Q: What surface of the target does this binder cover?

A: It covers a patch made mostly of loops, with a little helix, on a thioredoxin family protein from Microbacteriaceae. The patch mixes acidic side chains, hydrophobic ones and exposed backbone.

Q: The binder is an 81-residue minibinder, and these are the sequences.

Target: MDIELLHIDDCPSWVDTRRRLEAALRATGFGDTPIRLRVVTTGEEAARLRFAGSPTILLDGADLFPGGEPASDVACRVYATPTGLAGLPTTEQLIDAIASRAR

Starting binder: NNLDLDRIERESEGWSADEFRAMLRNMLRELEEAGDPDANFIIDQLRMYISDPSRDAEKLRYRLEFMIEALRRYRDAKARQ

Backbone model:
């Protein structure tokens, strides 16, 4: 299992996203899986990666939340959560998404 | 909120750092006045940008562009609810 967290330094929610993702990996039995961080710096790079805004989480190269719109430039991502819109997914959303993919 | 994002994007060509900062403050004021809890993460981002005393117009231009796109995505997400 290969986990990447794509982010922009100017979109600060990636810090809390990494923390939640670590907790979700532990809760799903992948606590030893490292999170690889990747900074996206240009709109050309974002377009090439089909990056959906910061943060984007890739599990084995695929977006963990595939409903995101690709960014044509560097952008902050909006997540729909059970409690409303946010700049990052909930820990519960991460757990469910990882468990779903690991089956 | 009453922010015309397409107009802001067009009018921001060649703005000074002061003009970029003034627009970021106006965005914050408009969102705070609207009182939508779904916008709180955007409000937090704006507060962080405004608290940075940078006078680099290029950096501030990128930050305004980030906030325009964030607001567009927020509005699209609200419309789907």
């Amino acid at each position: 299992m290969d986990i990447e967290l794509l982010h922009i330094d100017d979109c600060p929610s990636w810090v809390d996203t990494r923390r939640r993702l670590e907790a979700a990996l532990r809760a799903t039995g992948f606590g030893d899986t490292p999170i690889r961080l990747r900074v996206v710096t240009t709109g050309e790079e974002a377009a090439r990666l089909r990056f959906a805004g910061s943060p984007t989480i890739l599990l084995d190269g695929a977006d963990l939340f595939p409903g995101g719109e690709p960014a044509s430039d560097v952008a902050c991502r909006v997540y729909a959560t059970p409690t409303g819109l946010a700049g990052l997914p909930t820990t519960e959303q991460l757990i469910d998404a990882i468990a779903s993919r690991a089956r | 909120n009453n922010l015309d994002l397409d107009r802001i994007e067009r009018e921001s060509e060649g703005w000074s750092a002061d003009e970029f900062r003034a627009m970021l403050r106006n965005m914050l004021r408009e969102l705070e006045e609207a009182g939508d809890p779904d916008a709180n993460f955007i409000i937090d981002q704006l507060r962080m940008y405004i608290s940075d005393p940078s006078r680099d117009a290029e950096k501030l231009r990128y930050r305004l562009e980030f906030m325009i796109e964030a607001l567009r995505r927020y509005r699209d997400a609200k419309a789907r609810q």

How are its variants judged?

A: Each step makes one mutation in the parent sequence, meaning the best design so far, and is compared with it. All structures and outcomes are computed, and none is supported by measurement.

Q: What does Asp38 to Trp do, in the binder's third helix?

A: Computed binding goes down. Asp38 hydrogen-bonds to the backbone of target Leu85 and rests against that residue. The tryptophan variant has no reliable placement, so its contacts are unknown.

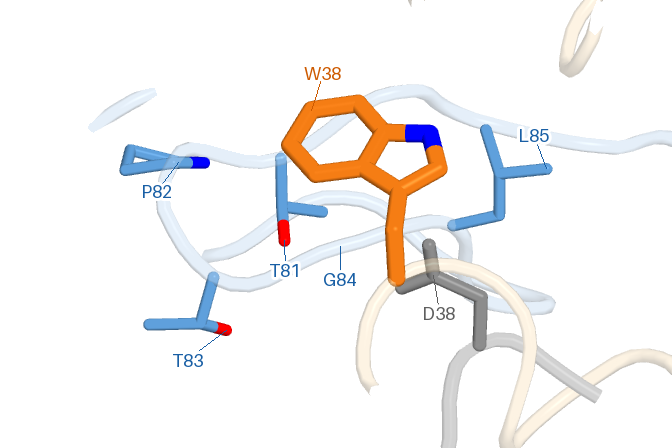
Binder Asp38 to Trp beside target Thr81 through Leu85, with the old side chain gray, the new one orange and target residues blue. These views use one predicted model apiece and draw its polar contacts as dashes; the discussion ignores those that don't recur across predictions.

Q: And Tyr74 to Leu, in the binder's fourth helix?

A: It comes out behind in the prediction. Tyr74 also lies against target Leu85. The smaller leucine may not reach as far, but its position is too uncertain to tell.

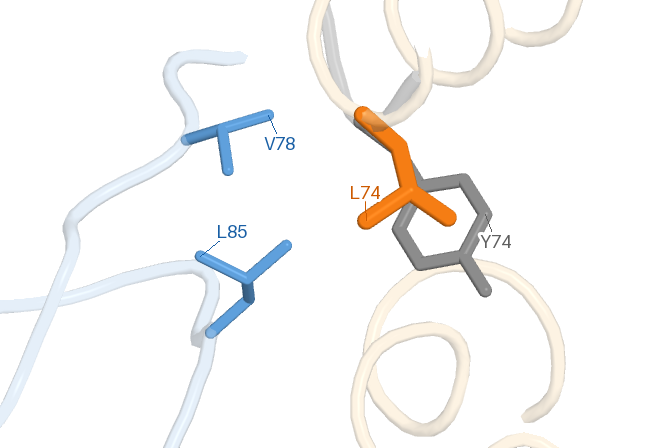
Binder Tyr74 to Leu, overlaid on the parent's pose, near target Val78 and Leu85.

Q: Arg73 to Lys keeps a positive charge on that helix. How does it fare?

A: The predicted effect is negative. Arg73 hydrogen-bonds to the backbone of target Ala52 and touches target Val78. Lysine's contacts are unresolved, but charge alone appears insufficient here.

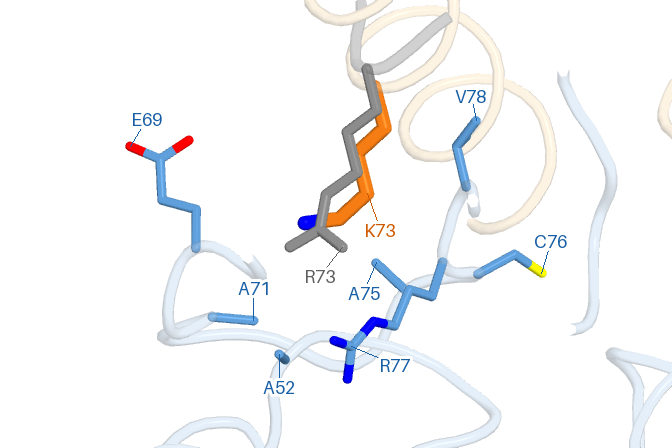
Binder Arg73 to Lys among target residues including Ala52, Glu69 and Val78.

Q: What about binder Asp38 to Gln?

A: The modelled interface deteriorates, and no dependable pose emerges. Glutamine can form hydrogen bonds, but it is longer and neutral, which may suit the target's Leu85 backbone less well.

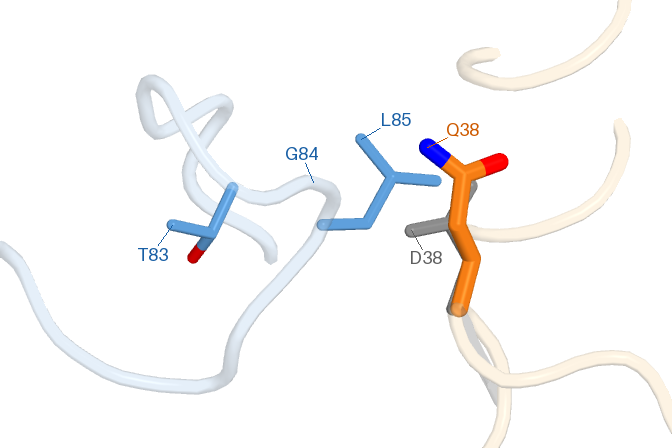
Binder Asp38 to Gln beside target Thr83, Gly84 and Leu85.

Q: What happens with Tyr49 to Glu, in the binder's third helix?

A: Computed binding drops. Tyr49 sits against target Asp10 and hydrogen-bonds to its backbone. Glutamate cannot be placed with confidence, though an acid facing that aspartate would plausibly be repelled.

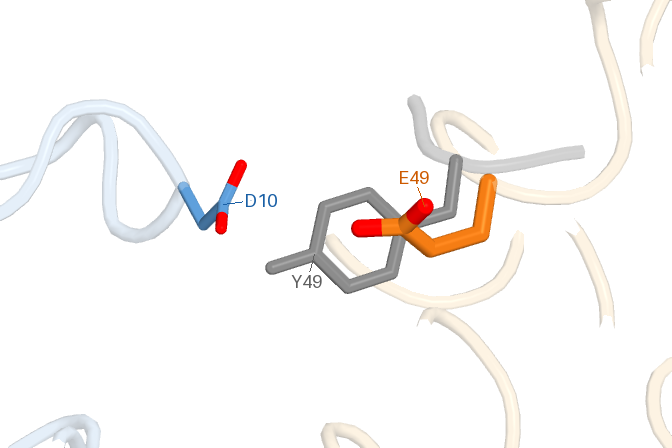
Binder Tyr49 to Glu beside target Asp10.

Q: And Asp76 to Arg, in the binder's fourth helix?

A: This comes out ahead in the prediction and enters the parent sequence. Asp76 sits close to the like charge of target Glu69, whereas arginine lies against that glutamate and forms a salt bridge. Turning repulsion into attraction is the likely reason. Binder Phe66 also gains contact with target Ala75.

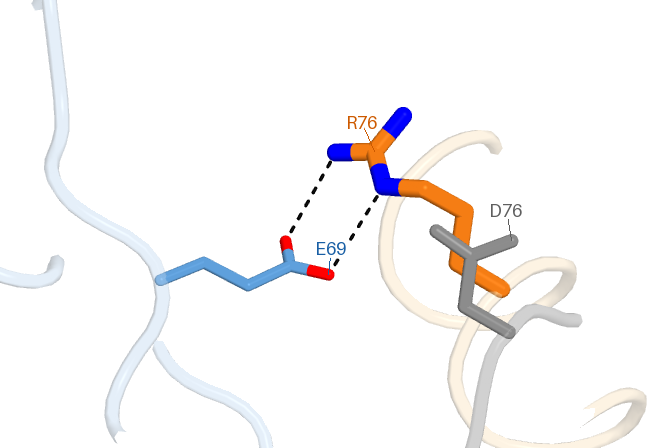
Binder Asp76 to Arg beside target Glu69.

Q: What does Arg63 to Met do on the same helix?

A: Computed binding falls sharply. Arg63 touches target Asp10 and makes a salt bridge with it. Methionine is long but uncharged, so it cannot keep that bridge, and the variant has no trustworthy pose.

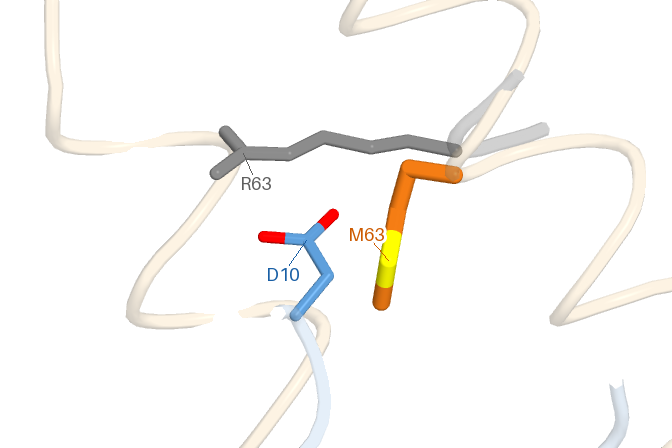
Binder Arg63 to Met, overlaid on the parent's pose, near target Asp10.

Q: What if the binder's new Arg76 becomes Ser?

A: The predicted effect is negative, so arginine stays. Serine hydrogen-bonds to target Glu69, probably a poorer match than a salt bridge. Binder Tyr62 also loses contact with target Val74, binder Phe66 with target Ala75, and binder Arg73 with the target's Glu69 backbone.

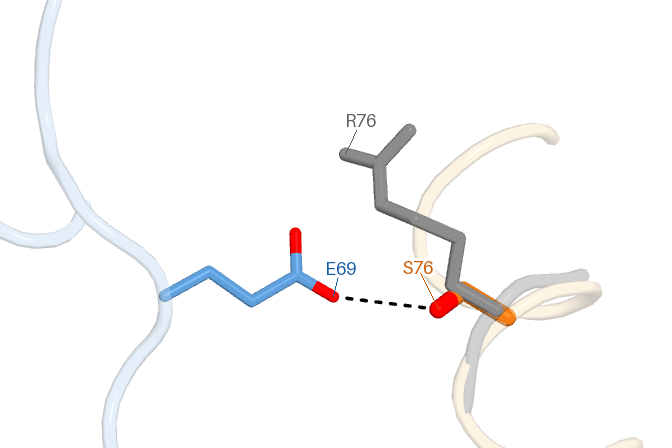
Binder Arg76 to Ser beside target Glu69.

Q: How does binder Arg73 to His compare?

A: It comes out far behind in the prediction. In this parent sequence, Arg73 hydrogen-bonds to the target backbone at Ala52, Glu69 and Pro70, forms a salt bridge with that glutamate and touches target Ala75. Histidine's placement is uncertain, but a shorter, mostly neutral ring seems unlikely to sustain that network.

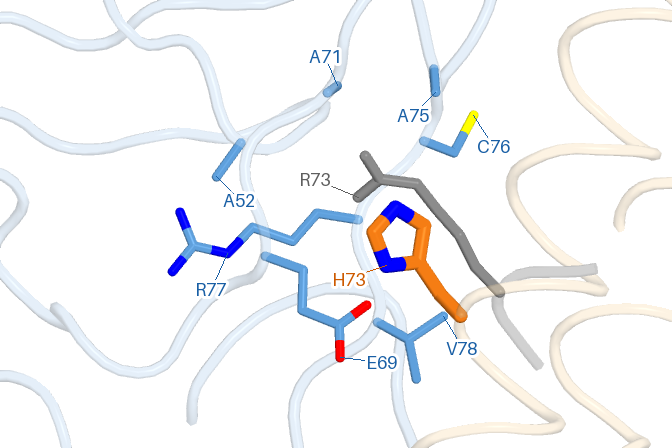
Binder Arg73 to His among target residues including Ala52, Glu69 and Ala75.

Q: And binder Arg63 to Val?

A: The modelled interface deteriorates greatly, leaving no reliable pose. Valine differs from methionine in size and shape, yet neither can pair with the charge of target Asp10, which suggests the salt bridge is what matters.

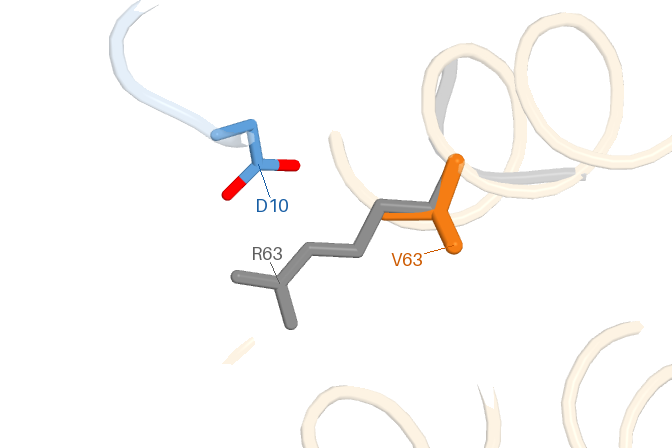
Binder Arg63 to Val, overlaid on the parent's pose, near target Asp10.

Q: What comes of Glu65 to Arg, also in the binder's fourth helix?

A: Computed binding goes up, and the mutation is kept. Glu65 has no consistent contact with the target, while arginine reaches target Asp73 to form a salt bridge. Another of the target's acids thus has a positive partner, which probably explains the gain.

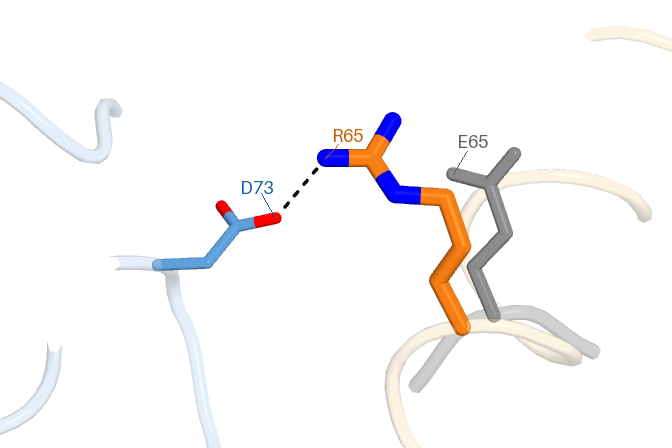
Binder Glu65 to Arg beside target Asp73.

Q: What about binder Asp38 to Tyr?

A: The predicted effect is strongly negative. Tyrosine gives up target Leu85, instead touching target Thr83 and Gly84 and hydrogen-bonding to the threonine's backbone. Binder Tyr49 gains a hydrogen bond to target Asp10, and binder Arg73 trades a backbone bond to target Pro70 for one to target Cys76. These new contacts apparently cannot replace the aspartate's hold on Leu85.

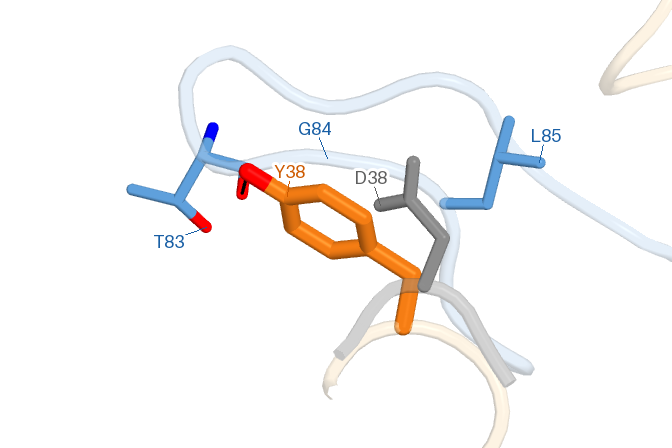
Binder Asp38 to Tyr beside target Thr83, Gly84 and Leu85.

Q: The binder has its own Glu69, in the fourth helix. What does Glu69 to Asn do?

A: The modelled interface improves, and Asn69 joins the parent sequence. It keeps the glutamate's contact with target Ala75 and adds hydrogen bonds to target Asp73 and the target's Val74 backbone. A neutral amide can donate hydrogen bonds, which likely suits this acidic loop. Binder Ala70 also meets target Cys76, and binder Ala77 meets target Val78.

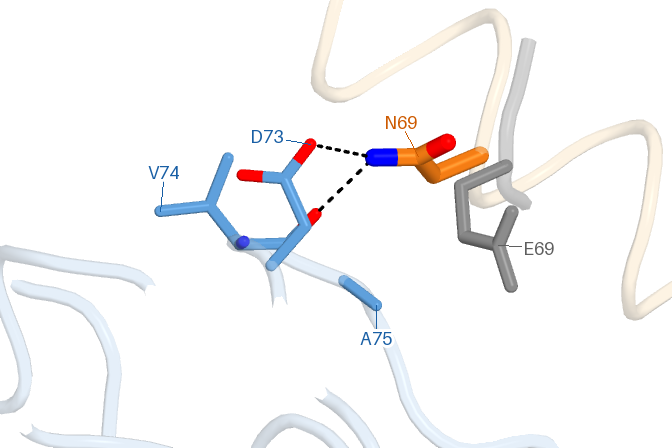
Binder Glu69 to Asn beside target Asp73, Val74 and Ala75.

Q: And binder Arg73 to Gly?

A: Computed binding goes down steeply. Arginine's bonds to the target backbone at Ala52, Glu69 and Pro70 vanish along with its packing, and glycine only grazes target Val78. Binder Tyr74 also loses target Leu85, and binder Ala77 loses target Val78. Glycine may loosen the helix as well, but the loss shared with lysine and histidine is arginine's guanidinium group.

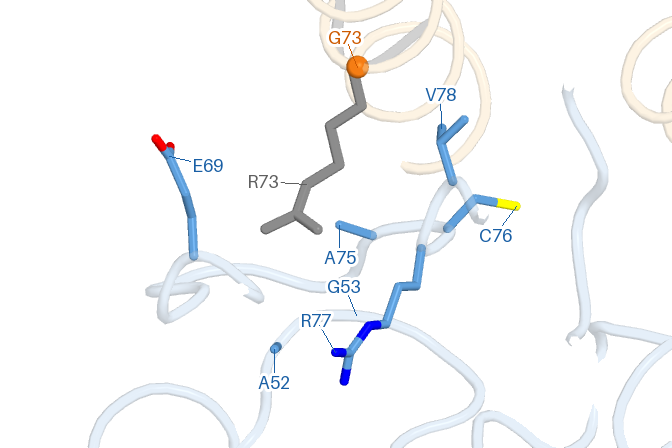
Binder Arg73 to Gly among target residues including Ala52, Glu69 and Val78.

Q: How does Phe66 to Ile fare, on the same binder helix?

A: It comes out far ahead in the prediction and is carried forward. Phe66 contacts the target's Ile8, Cys11, Val74, Ala75 and Cys76, of which isoleucine keeps only Val74. Binder Tyr62 now rests on target Thr41 and hydrogen-bonds to its backbone. Meanwhile binder Ala70 loses target Cys76, binder Ala77 loses target Val78, and binder Arg80 loses its salt bridge to target Glu69. A smaller side chain may let the helix settle differently, but the contacts do not explain so large a gain.

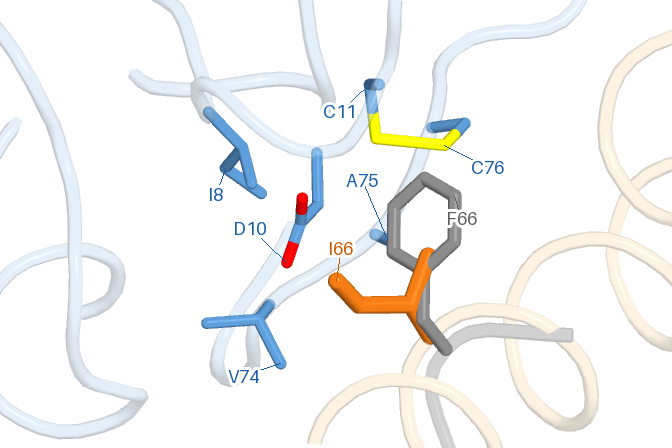
Binder Phe66 to Ile among target residues including Ile8, Cys11 and Val74.

Q: What about Ala70 to Leu, a turn further along that helix?

A: The predicted effect is positive, and leucine is retained. Ala70 only brushes target Cys76 and Val78, whereas leucine packs against the cysteine. The larger hydrophobic side chain presumably fills space that alanine leaves open.

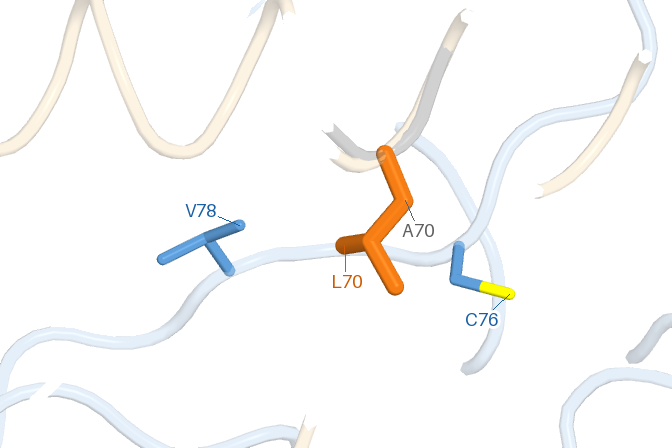
Binder Ala70 to Leu beside target Cys76 and Val78.

Q: Which design ranks highest overall?

A: The one combining Glu65 to Arg, Phe66 to Ile, Glu69 to Asn, Ala70 to Leu and Asp76 to Arg. It comes out far ahead of the start in the prediction, with a confidently modelled interface.

Its sequence is: NNLDLDRIERESEGWSADEFRAMLRNMLRELEEAGDPDANFIIDQLRMYISDPSRDAEKLRYRLRIMINLLRRYRRAKARQ

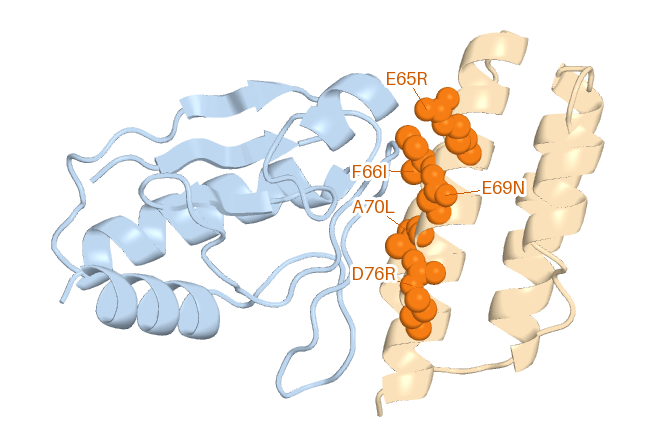
The whole final complex, with the target pale blue, the binder pale orange and side chains that differ from the start as orange spheres.

Q: So what does this target want from a binder?

A: The predictions favor arginines facing its acids: binder position 63 at target Asp10, 65 at target Asp73, and 76 at target Glu69. They also favor hydrogen bonds to the target's loop backbone, from binder Asp38, Tyr49, Asn69 and Arg73.

For packing, they prefer isoleucine to phenylalanine at binder position 66, leucine to alanine at 70, and tyrosine to leucine at 74. Binder Phe41 covers the target's Val78 and Leu85 through Gly87, and binder Gln45 and Met48 cover target Pro12, though no step tests these positions.

On the binder, the predictions argue against acids near the target's acids, against replacing Arg63 or Arg73, even with lysine at 73, and against larger neutral side chains in place of Asp38.